Reading a nanobody interface with a YdaS family protein

The target is a YdaS family helix-turn-helix protein from Burkholderia gladioli: MDTSLIDIWRSLSRVQREDLAARCGTTANHLRNVAYRLKRCSPGLAVALERETCGRLRCDVLCPDKVDWSYLREGQK

The starting nanobody is: QVQLVESGGGLVQAGGSLRLSCAVSGRSSSDYDMGWFRQAPGKEREFVAGIDSNRGTTYVADSAKGRFTISRDNAKNSVYLQMDSLKPEDTALYYCAARLSLPGFDDWREKHMRYWGQGTQVTVSS

This is the structural model for those sequences.
Amino acid sequence: MDTSLIDIWRSLSRVQREDLAARCGTTANHLRNVAYRLKRCSPGLAVALERETCGRLRCDVLCPDKVDWSYLREGQK
Amino acid sequence: QVQLVESGGGLVQAGGSLRLSCAVSGRSSSDYDMGWFRQAPGKEREFVAGIDSNRGTTYVADSAKGRFTISRDNAKNSVYLQMDSLKPEDTALYYCAARLSLPGFDDWREKHMRYWGQGTQVTVSS
Repeated sequence: MDTSLIDIWRSLSRVQREDLAARCGTTANHLRNVAYRLKRCSPGLAVALERETCGRLRCDVLCPDKVDWSYLREGQK
Repeated sequence: QVQLVESGGGLVQAGGSLRLSCAVSGRSSSDYDMGWFRQAPGKEREFVAGIDSNRGTTYVADSAKGRFTISRDNAKNSVYLQMDSLKPEDTALYYCAARLSLPGFDDWREKHMRYWGQGTQVTVSS
């Protein structure tokens, strides 16, 4: 994984941050808190971030403890 | 939030020219990588031209190099595709699309695009 959420956050303008957050079903403020590790990333947000970044962010990295991601990815084959 | 509306399509003779317009609303076009894709009958949608948000660098697919030019007009919040030397194989539904400029987006893939217009038809008769 070459890209982290905080790297993406810092690369975006305020408007782009709001857009990404809205597409992920959250607010820019919450996304910032997750990026700076002030809040945990929920499984739902982790999936949305992987989707919206086209795999640049990985849900198993963003939310490693709550979901058996290996099992879910194996079923996609 | 971002809405894209294409215009300028139509019927044109081979060798002719058209200018497609993409009006952007809800956000500034300069906050996004903006691109044109096209889909001919029975084919997959393919990249035609793009302009990135950072430096305004333009990219043109090999099939359109030397013939198509993309530009951005920030005052009109619009992106244009100038199509010259049109060929019958350019006949397609042309879509305007937008994406966030994320690290690692090195190429112009349909799956990177998050906002799409409805498309404008270009038909080139021989």

The site includes target helix residues Val15, Gln16, Asp19, Leu20, Arg23, Glu52 and Thr53, with Ser13, Cys54 and Arg56 in loops. The nanobody meets it through CDR1 and CDR3, and numbering is sequential along each chain. All structures and binding outcomes here are computed, not measured. Each step is compared with the template, the best design so far.

Tighter or looser binding after Asp31 to Asn, Ser53 to Thr, Phe105 to Leu and Arg114 to Ser in the binder? Tighter, by prediction, and this becomes the template. In CDR3, Arg114 forms a salt bridge with target Glu52 but lies near the like charge of target Arg23. Ser114 only packs on Arg23, so relief from repulsion may outweigh the lost bridge. Asn31 adds packing on target Gln16, Leu105 keeps target Cys54 but leaves Arg56, and binder Thr53 makes no steady contact. No single swap can take the credit.

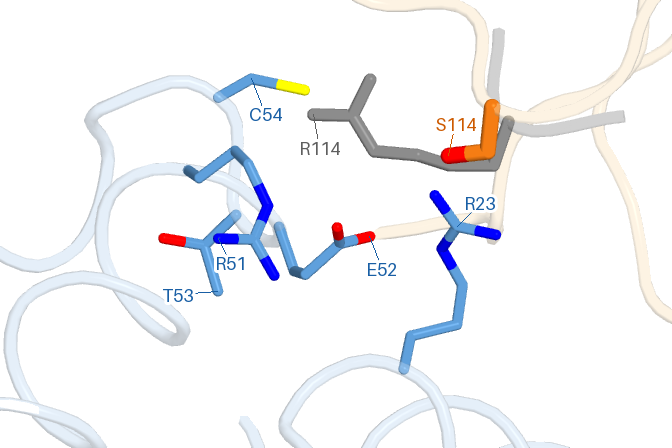
Arg114 to Ser near target Arg23, Glu52 and Cys54, with the old side chain gray, the new one orange and target residues blue. In every panel, a dashed line is a polar contact in that particular model; the text follows the consensus of the predictions, so the two can differ.

Does the Gly104 to Leu variant retain, exceed or fall short of the template's binding? It is predicted to fall short. Gly104 in CDR3 only grazes target Arg56, and with leucine the complex cannot be placed reliably. The loop may need glycine's flexibility or small size.

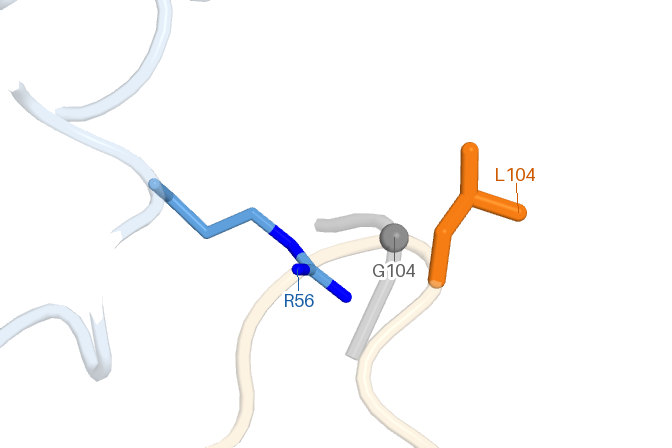
Gly104 to Leu beside target Arg56.

How does Asp33 to Asn change predicted affinity? It probably raises it, and the swap stays. Neither side chain at this CDR1 position steadily touches the target, but binder Arg27 and Leu100 gain packing on target Asp19. Removing the charge presumably acts indirectly.

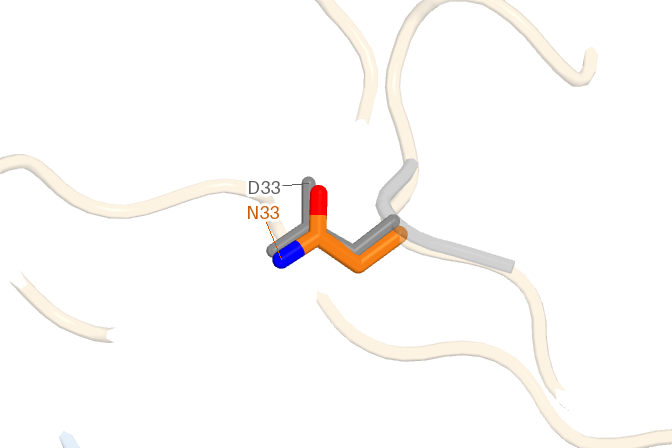
Asp33 to Asn, with no target residue close enough to draw.

If we make Asn31 to Asp, Ser101 to Gly and His112 to Phe, do we lose affinity? Yes, computed affinity falls. Gly101 in CDR3 gains a backbone hydrogen bond to target Gln16, and Phe112 packs on target Cys54 as histidine does. However, position 31 lets go of target Val15 and binder Arg27 stops packing on target Asp19, which may cost more.

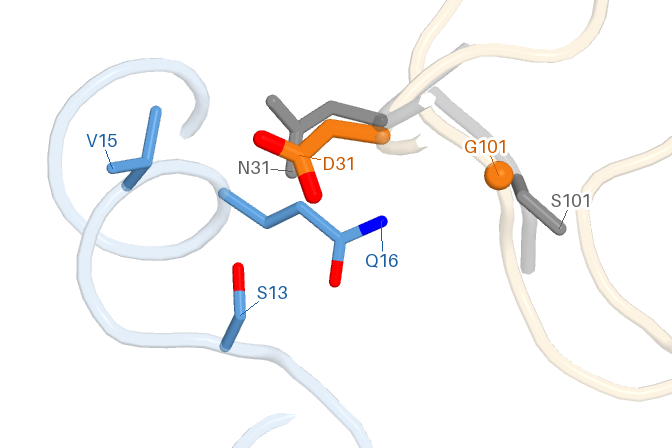
Asn31 to Asp and Ser101 to Gly near target Ser13, Val15 and Gln16.

Could you check whether Tyr115 to Phe gives the target a stronger partner? No, a far weaker one is predicted, with no dependable binding arrangement. Tyr115 in CDR3 packs on target Asp19 and Arg23 and hydrogen-bonds to Asp19. Phenylalanine lacks only the hydroxyl, so that bond looks essential.

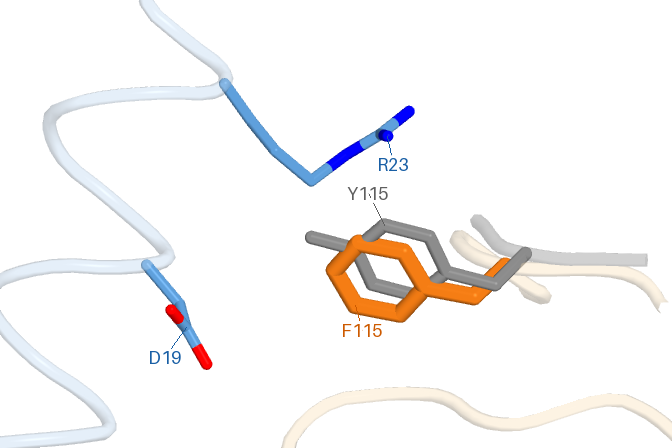
Tyr115 to Phe beside target Asp19 and Arg23.

Tighter or looser after Asn31 to Asp, Gly104 to Leu, Arg109 to Ser and Ser114 to Lys? Far looser in the model, which settles on no clear complex. Arg109 has no steady contact to lose, but Ser114 by now hydrogen-bonds to target Arg23, and lysine would return a positive charge there. Leu104, already unfavorable alone, is another suspect.

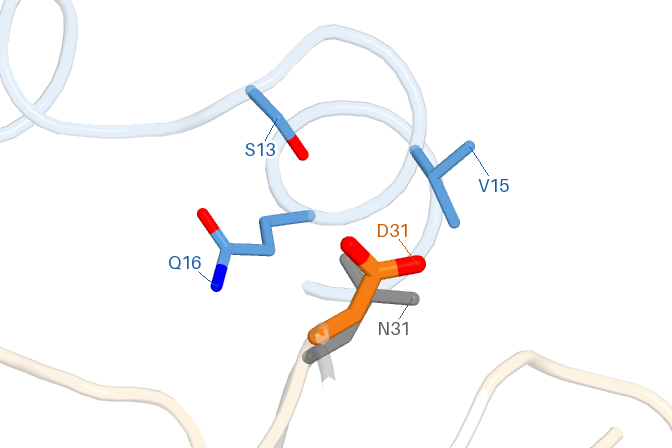
Asn31 to Asp near target Ser13, Val15 and Gln16.

With Arg27 to Asn, Leu100 to Ile and Ser101 to Ala, is the template's binding retained, exceeded or missed? The prediction falls short of it. Asn27 in CDR1 keeps target Val15 but loses arginine's packing and salt bridge with target Asp19, a plausible cause. Positions 100 and 101 keep their contacts, and binder Leu105 gains packing on target Arg56.

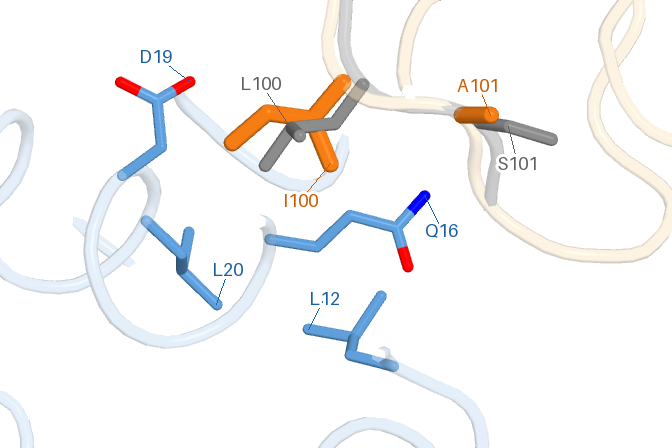
Leu100 to Ile and Ser101 to Ala near target Leu12, Gln16, Asp19 and Leu20.

How do Arg27 to Asp, Leu100 to Tyr and Leu102 to Ser change affinity? They are expected to lower it sharply, and the binder's placement becomes uncertain. Asp27 would face target Asp19 with a like charge, tyrosine may crowd leucine's spot on target Gln16, Asp19 and Leu20, and serine offers less to pack on target Thr53.

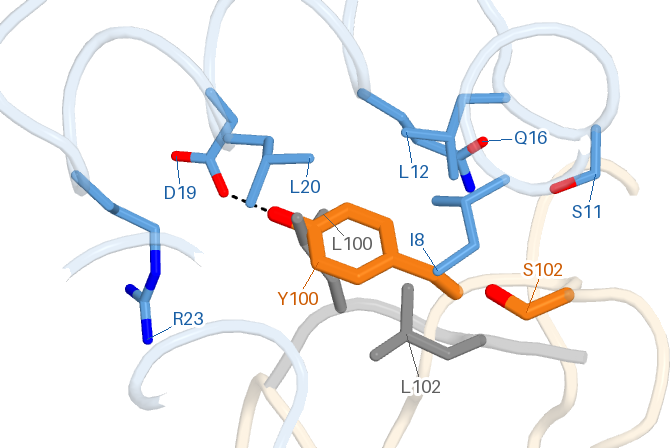
Leu100 to Tyr and Leu102 to Ser near target Leu12, Gln16, Asp19 and Leu20.

Do we lose affinity with Arg27 to Leu, Asn31 to Val and Ser101 to Thr? Yes, predicted affinity drops steeply, and no convincing complex forms. Leucine cannot keep the salt bridge to target Asp19, while branched side chains at 31 and 101 may fit poorly around target Gln16. Their effects cannot be separated.

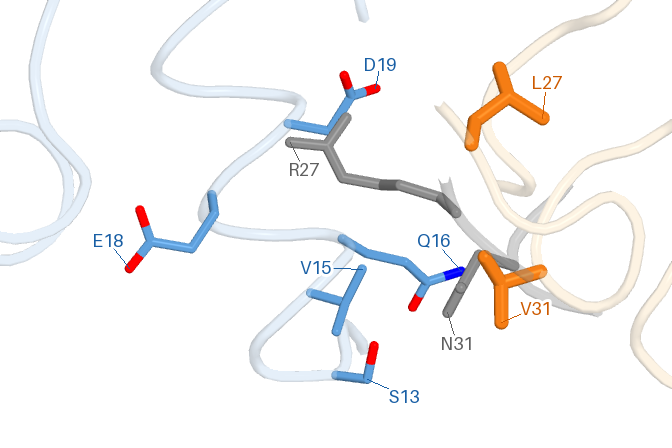
Asn31 to Val and Arg27 to Leu near target Val15, Gln16 and Asp19.

Does Ser114 to Val give the target a stronger partner? No, the modelled partner is much weaker and has no reliable position. Serine packs on target Arg23 and hydrogen-bonds to it through both backbone and side chain. Valine removes the hydroxyl and adds bulk, suggesting that this spot suits a small polar residue.

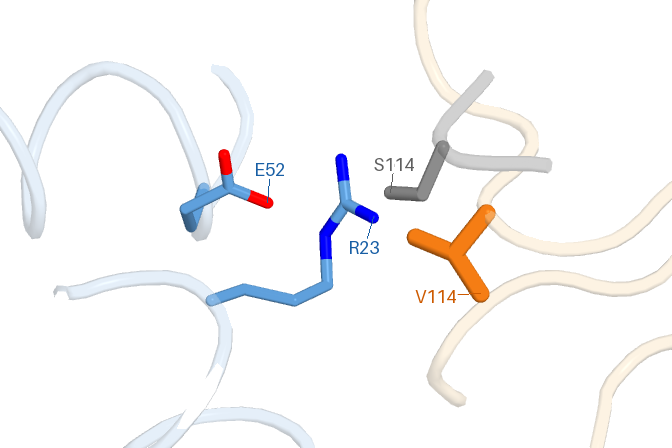
Ser114 to Val beside target Arg23 and Glu52.

Tighter or looser after Asn31 to Asp, Leu100 to Ile and Ser101 to Gly? Tighter, as computed, and all three enter the template. Asp31 keeps its contacts with target Val15 and Gln16 and adds a hydrogen bond to target Ser13. Ile100 and Gly101 touch the same residues as their predecessors, while binder Arg27 stops packing on target Asp19. Each swap has appeared in a losing set, so context seems to matter.

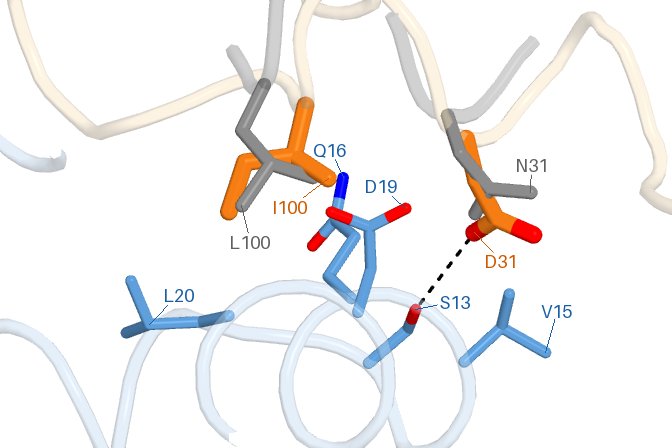
Asn31 to Asp and Leu100 to Ile near target Ser13, Val15, Gln16, Asp19 and Leu20.

Does a variant with Asp106 to Thr, Arg109 to Tyr and His112 to Phe retain, exceed or fall short of the template's binding? It exceeds it in the prediction and becomes the template. Among these CDR3 residues, Thr106 newly brushes target Arg56, Tyr109 makes no steady contact, and Phe112 still packs on target Cys54. A less polar ring may suit cysteine, but the contacts hardly explain the gain.

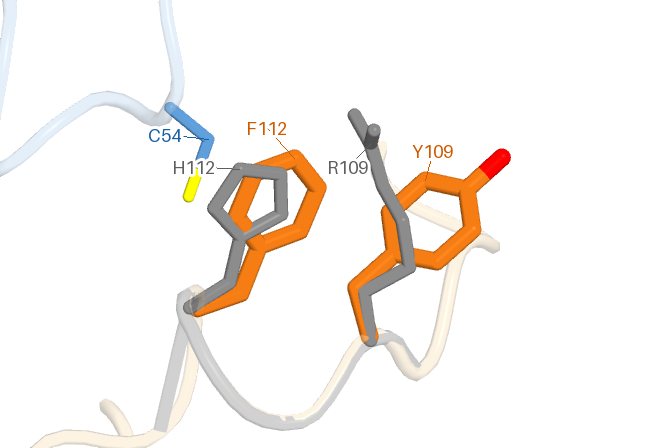
His112 to Phe and Arg109 to Tyr, with target Cys54.

How does affinity respond to Asn33 to Asp, Thr53 to Ser and Phe112 to His in the binder? The model suggests it falls. These reversions keep their own contacts, and Gly101 gains a backbone hydrogen bond to target Gln16. Yet binder Arg99 loses its bond to the target Glu52 backbone, and Ser114 its backbone bond to target Arg23, suggesting a shift in CDR3.

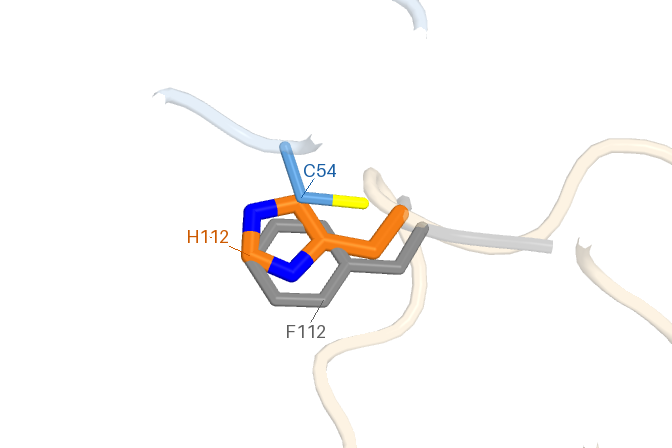
Phe112 to His beside target Cys54.

If we make Ile100 to Leu, Leu105 to Phe, Tyr109 to Arg and Phe112 to His, do we lose affinity? Yes, heavily by prediction, and the docking becomes unclear. The swaps alter packing on target Gln16, Asp19 and Leu20 and around Cys54 and Arg56 together. All four residues occur in the starting design, so they may simply mismatch the revised loop.

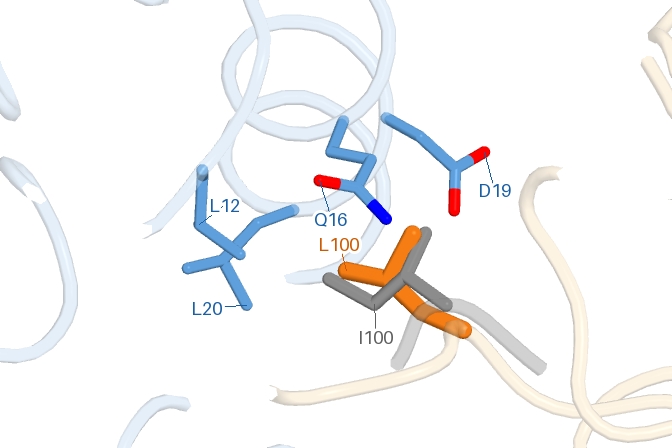
Ile100 to Leu near target Leu12, Gln16, Asp19 and Leu20.

Would Asp31 to Met, Leu105 to Gln and Ser114 to Tyr make a stronger partner? No, a much weaker one is expected, without a trustworthy fit. Methionine cannot match aspartate's bond to target Ser13, glutamine puts a polar group against target Cys54, and tyrosine may be too large beside target Arg23.

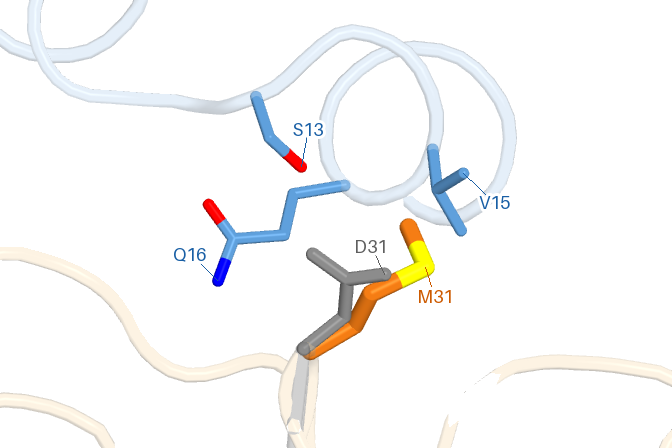
Asp31 to Met, laid onto the earlier design's pose, near target Ser13, Val15 and Gln16.

Tighter or looser after Gly101 to Arg? Looser, the model says. Arginine only skims target Ser11, Leu12 and Gln16. Binder Pro103 gains packing on target Ile8, but Asp31 loses its bond to target Ser13 and its packing on Gln16. The long side chain may disturb neighboring CDR1.

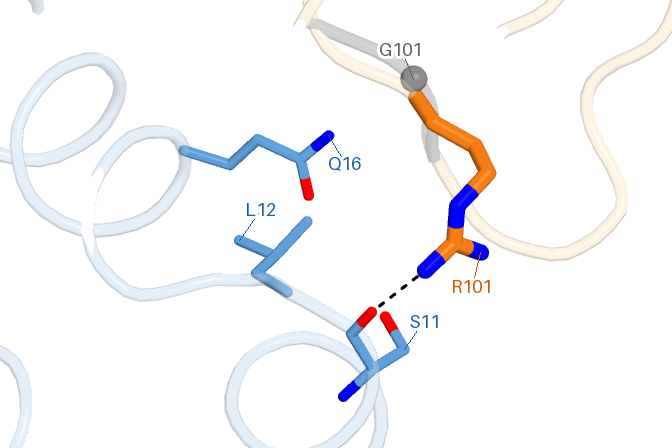
Gly101 to Arg near target Ser11, Leu12 and Gln16.

Do Arg27 to Lys, Thr53 to Asn, Arg99 to Tyr and Ile100 to Val leave the binder level with, above or below the template? Far below in predicted binding, with no settled arrangement. Tyrosine may not reproduce Arg99's bond to the target Glu52 backbone, and valine offers less surface to target Leu20. The other swaps alter packing on target Val15 and a faint touch on Gln16, so the cause is unresolved.

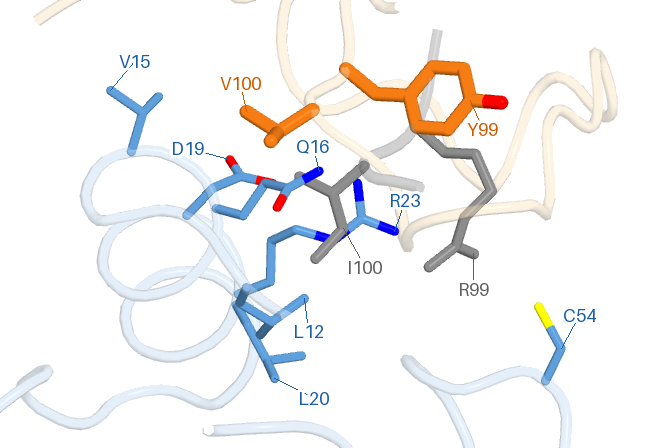
Ile100 to Val and Arg99 to Tyr near target Gln16, Asp19, Leu20, Arg23 and Cys54.

How do Tyr32 to Val, Thr53 to Ser and Gly104 to His in the binder change affinity? They probably lower it greatly, as the model cannot place the binder with confidence. Valine cannot make the hydrogen bond from CDR1's Tyr32 to target Asp19. Histidine may strain the loop where Gly104's backbone now bonds to target Arg56.

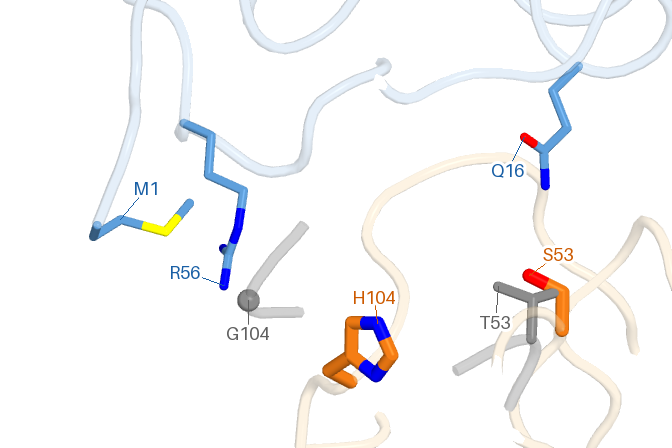
Gly104 to His and Thr53 to Ser, laid onto the earlier design's pose, with target Gln16 and Arg56.

If we make Ile100 to Leu alone, do we lose affinity? Yes, computed affinity falls sharply. Leucine keeps target Gln16 and Leu20 but loses Asp19, and binder Asp31 loses its bond to target Ser13 and its packing on Val15. The two side chains are isomers, so shape seems decisive in this template, although leucine reaches Asp19 in an earlier one.

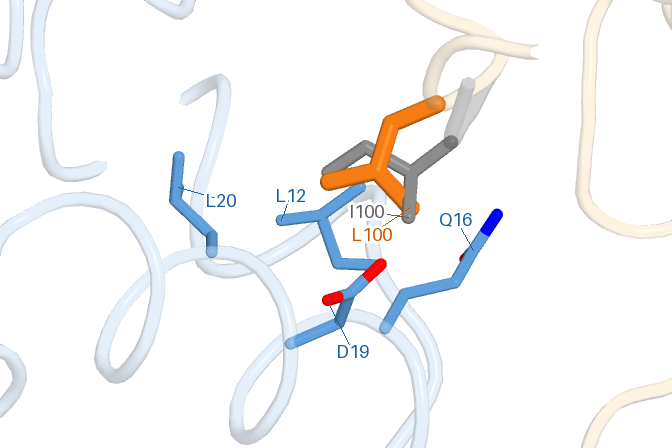
Ile100 to Leu near target Leu12, Gln16, Asp19 and Leu20.

The best design is the template completed by Asp106 to Thr, Arg109 to Tyr and His112 to Phe. Its predicted binding is far better than the start's, with moderate confidence in the interface: QVQLVESGGGLVQAGGSLRLSCAVSGRSSSDYNMGWFRQAPGKEREFVAGIDTNRGTTYVADSAKGRFTISRDNAKNSVYLQMDSLKPEDTALYYCAARIGLPGLTDWYEKFMSYWGQGTQVTVSS

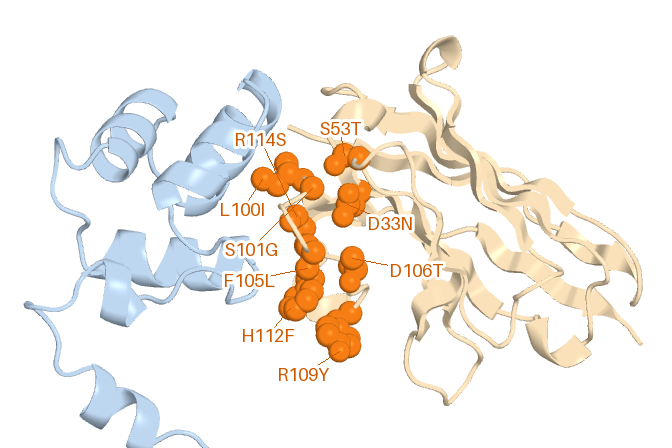
The whole final complex, target pale blue and binder pale orange, with side chains that differ from the start as orange spheres.

The predictions favor a binder that hydrogen-bonds to target Asp19 through Tyr32 and Tyr115, packs Ile100 on target Gln16, Asp19 and Leu20, and meets target Arg23 with a small, polar Ser114. Binder Asp31 and Arg27 cover target Val15, with Asp31 also bonding to Ser13 and Gln16, while binder Arg99 reaches the target Glu52 backbone. Hydrophobic Leu102, Leu105 and Phe112 cover target Thr53 and Cys54. Single swaps give the firmest support, favoring Tyr115, Ser114, Ile100, Gly101, Gly104 and a neutral Asn33. The predictions disfavor removing the hydroxyl at 114 or 115, putting large side chains at 101 or 104, and, less certainly, placing like charges near target Arg23 or Asp19.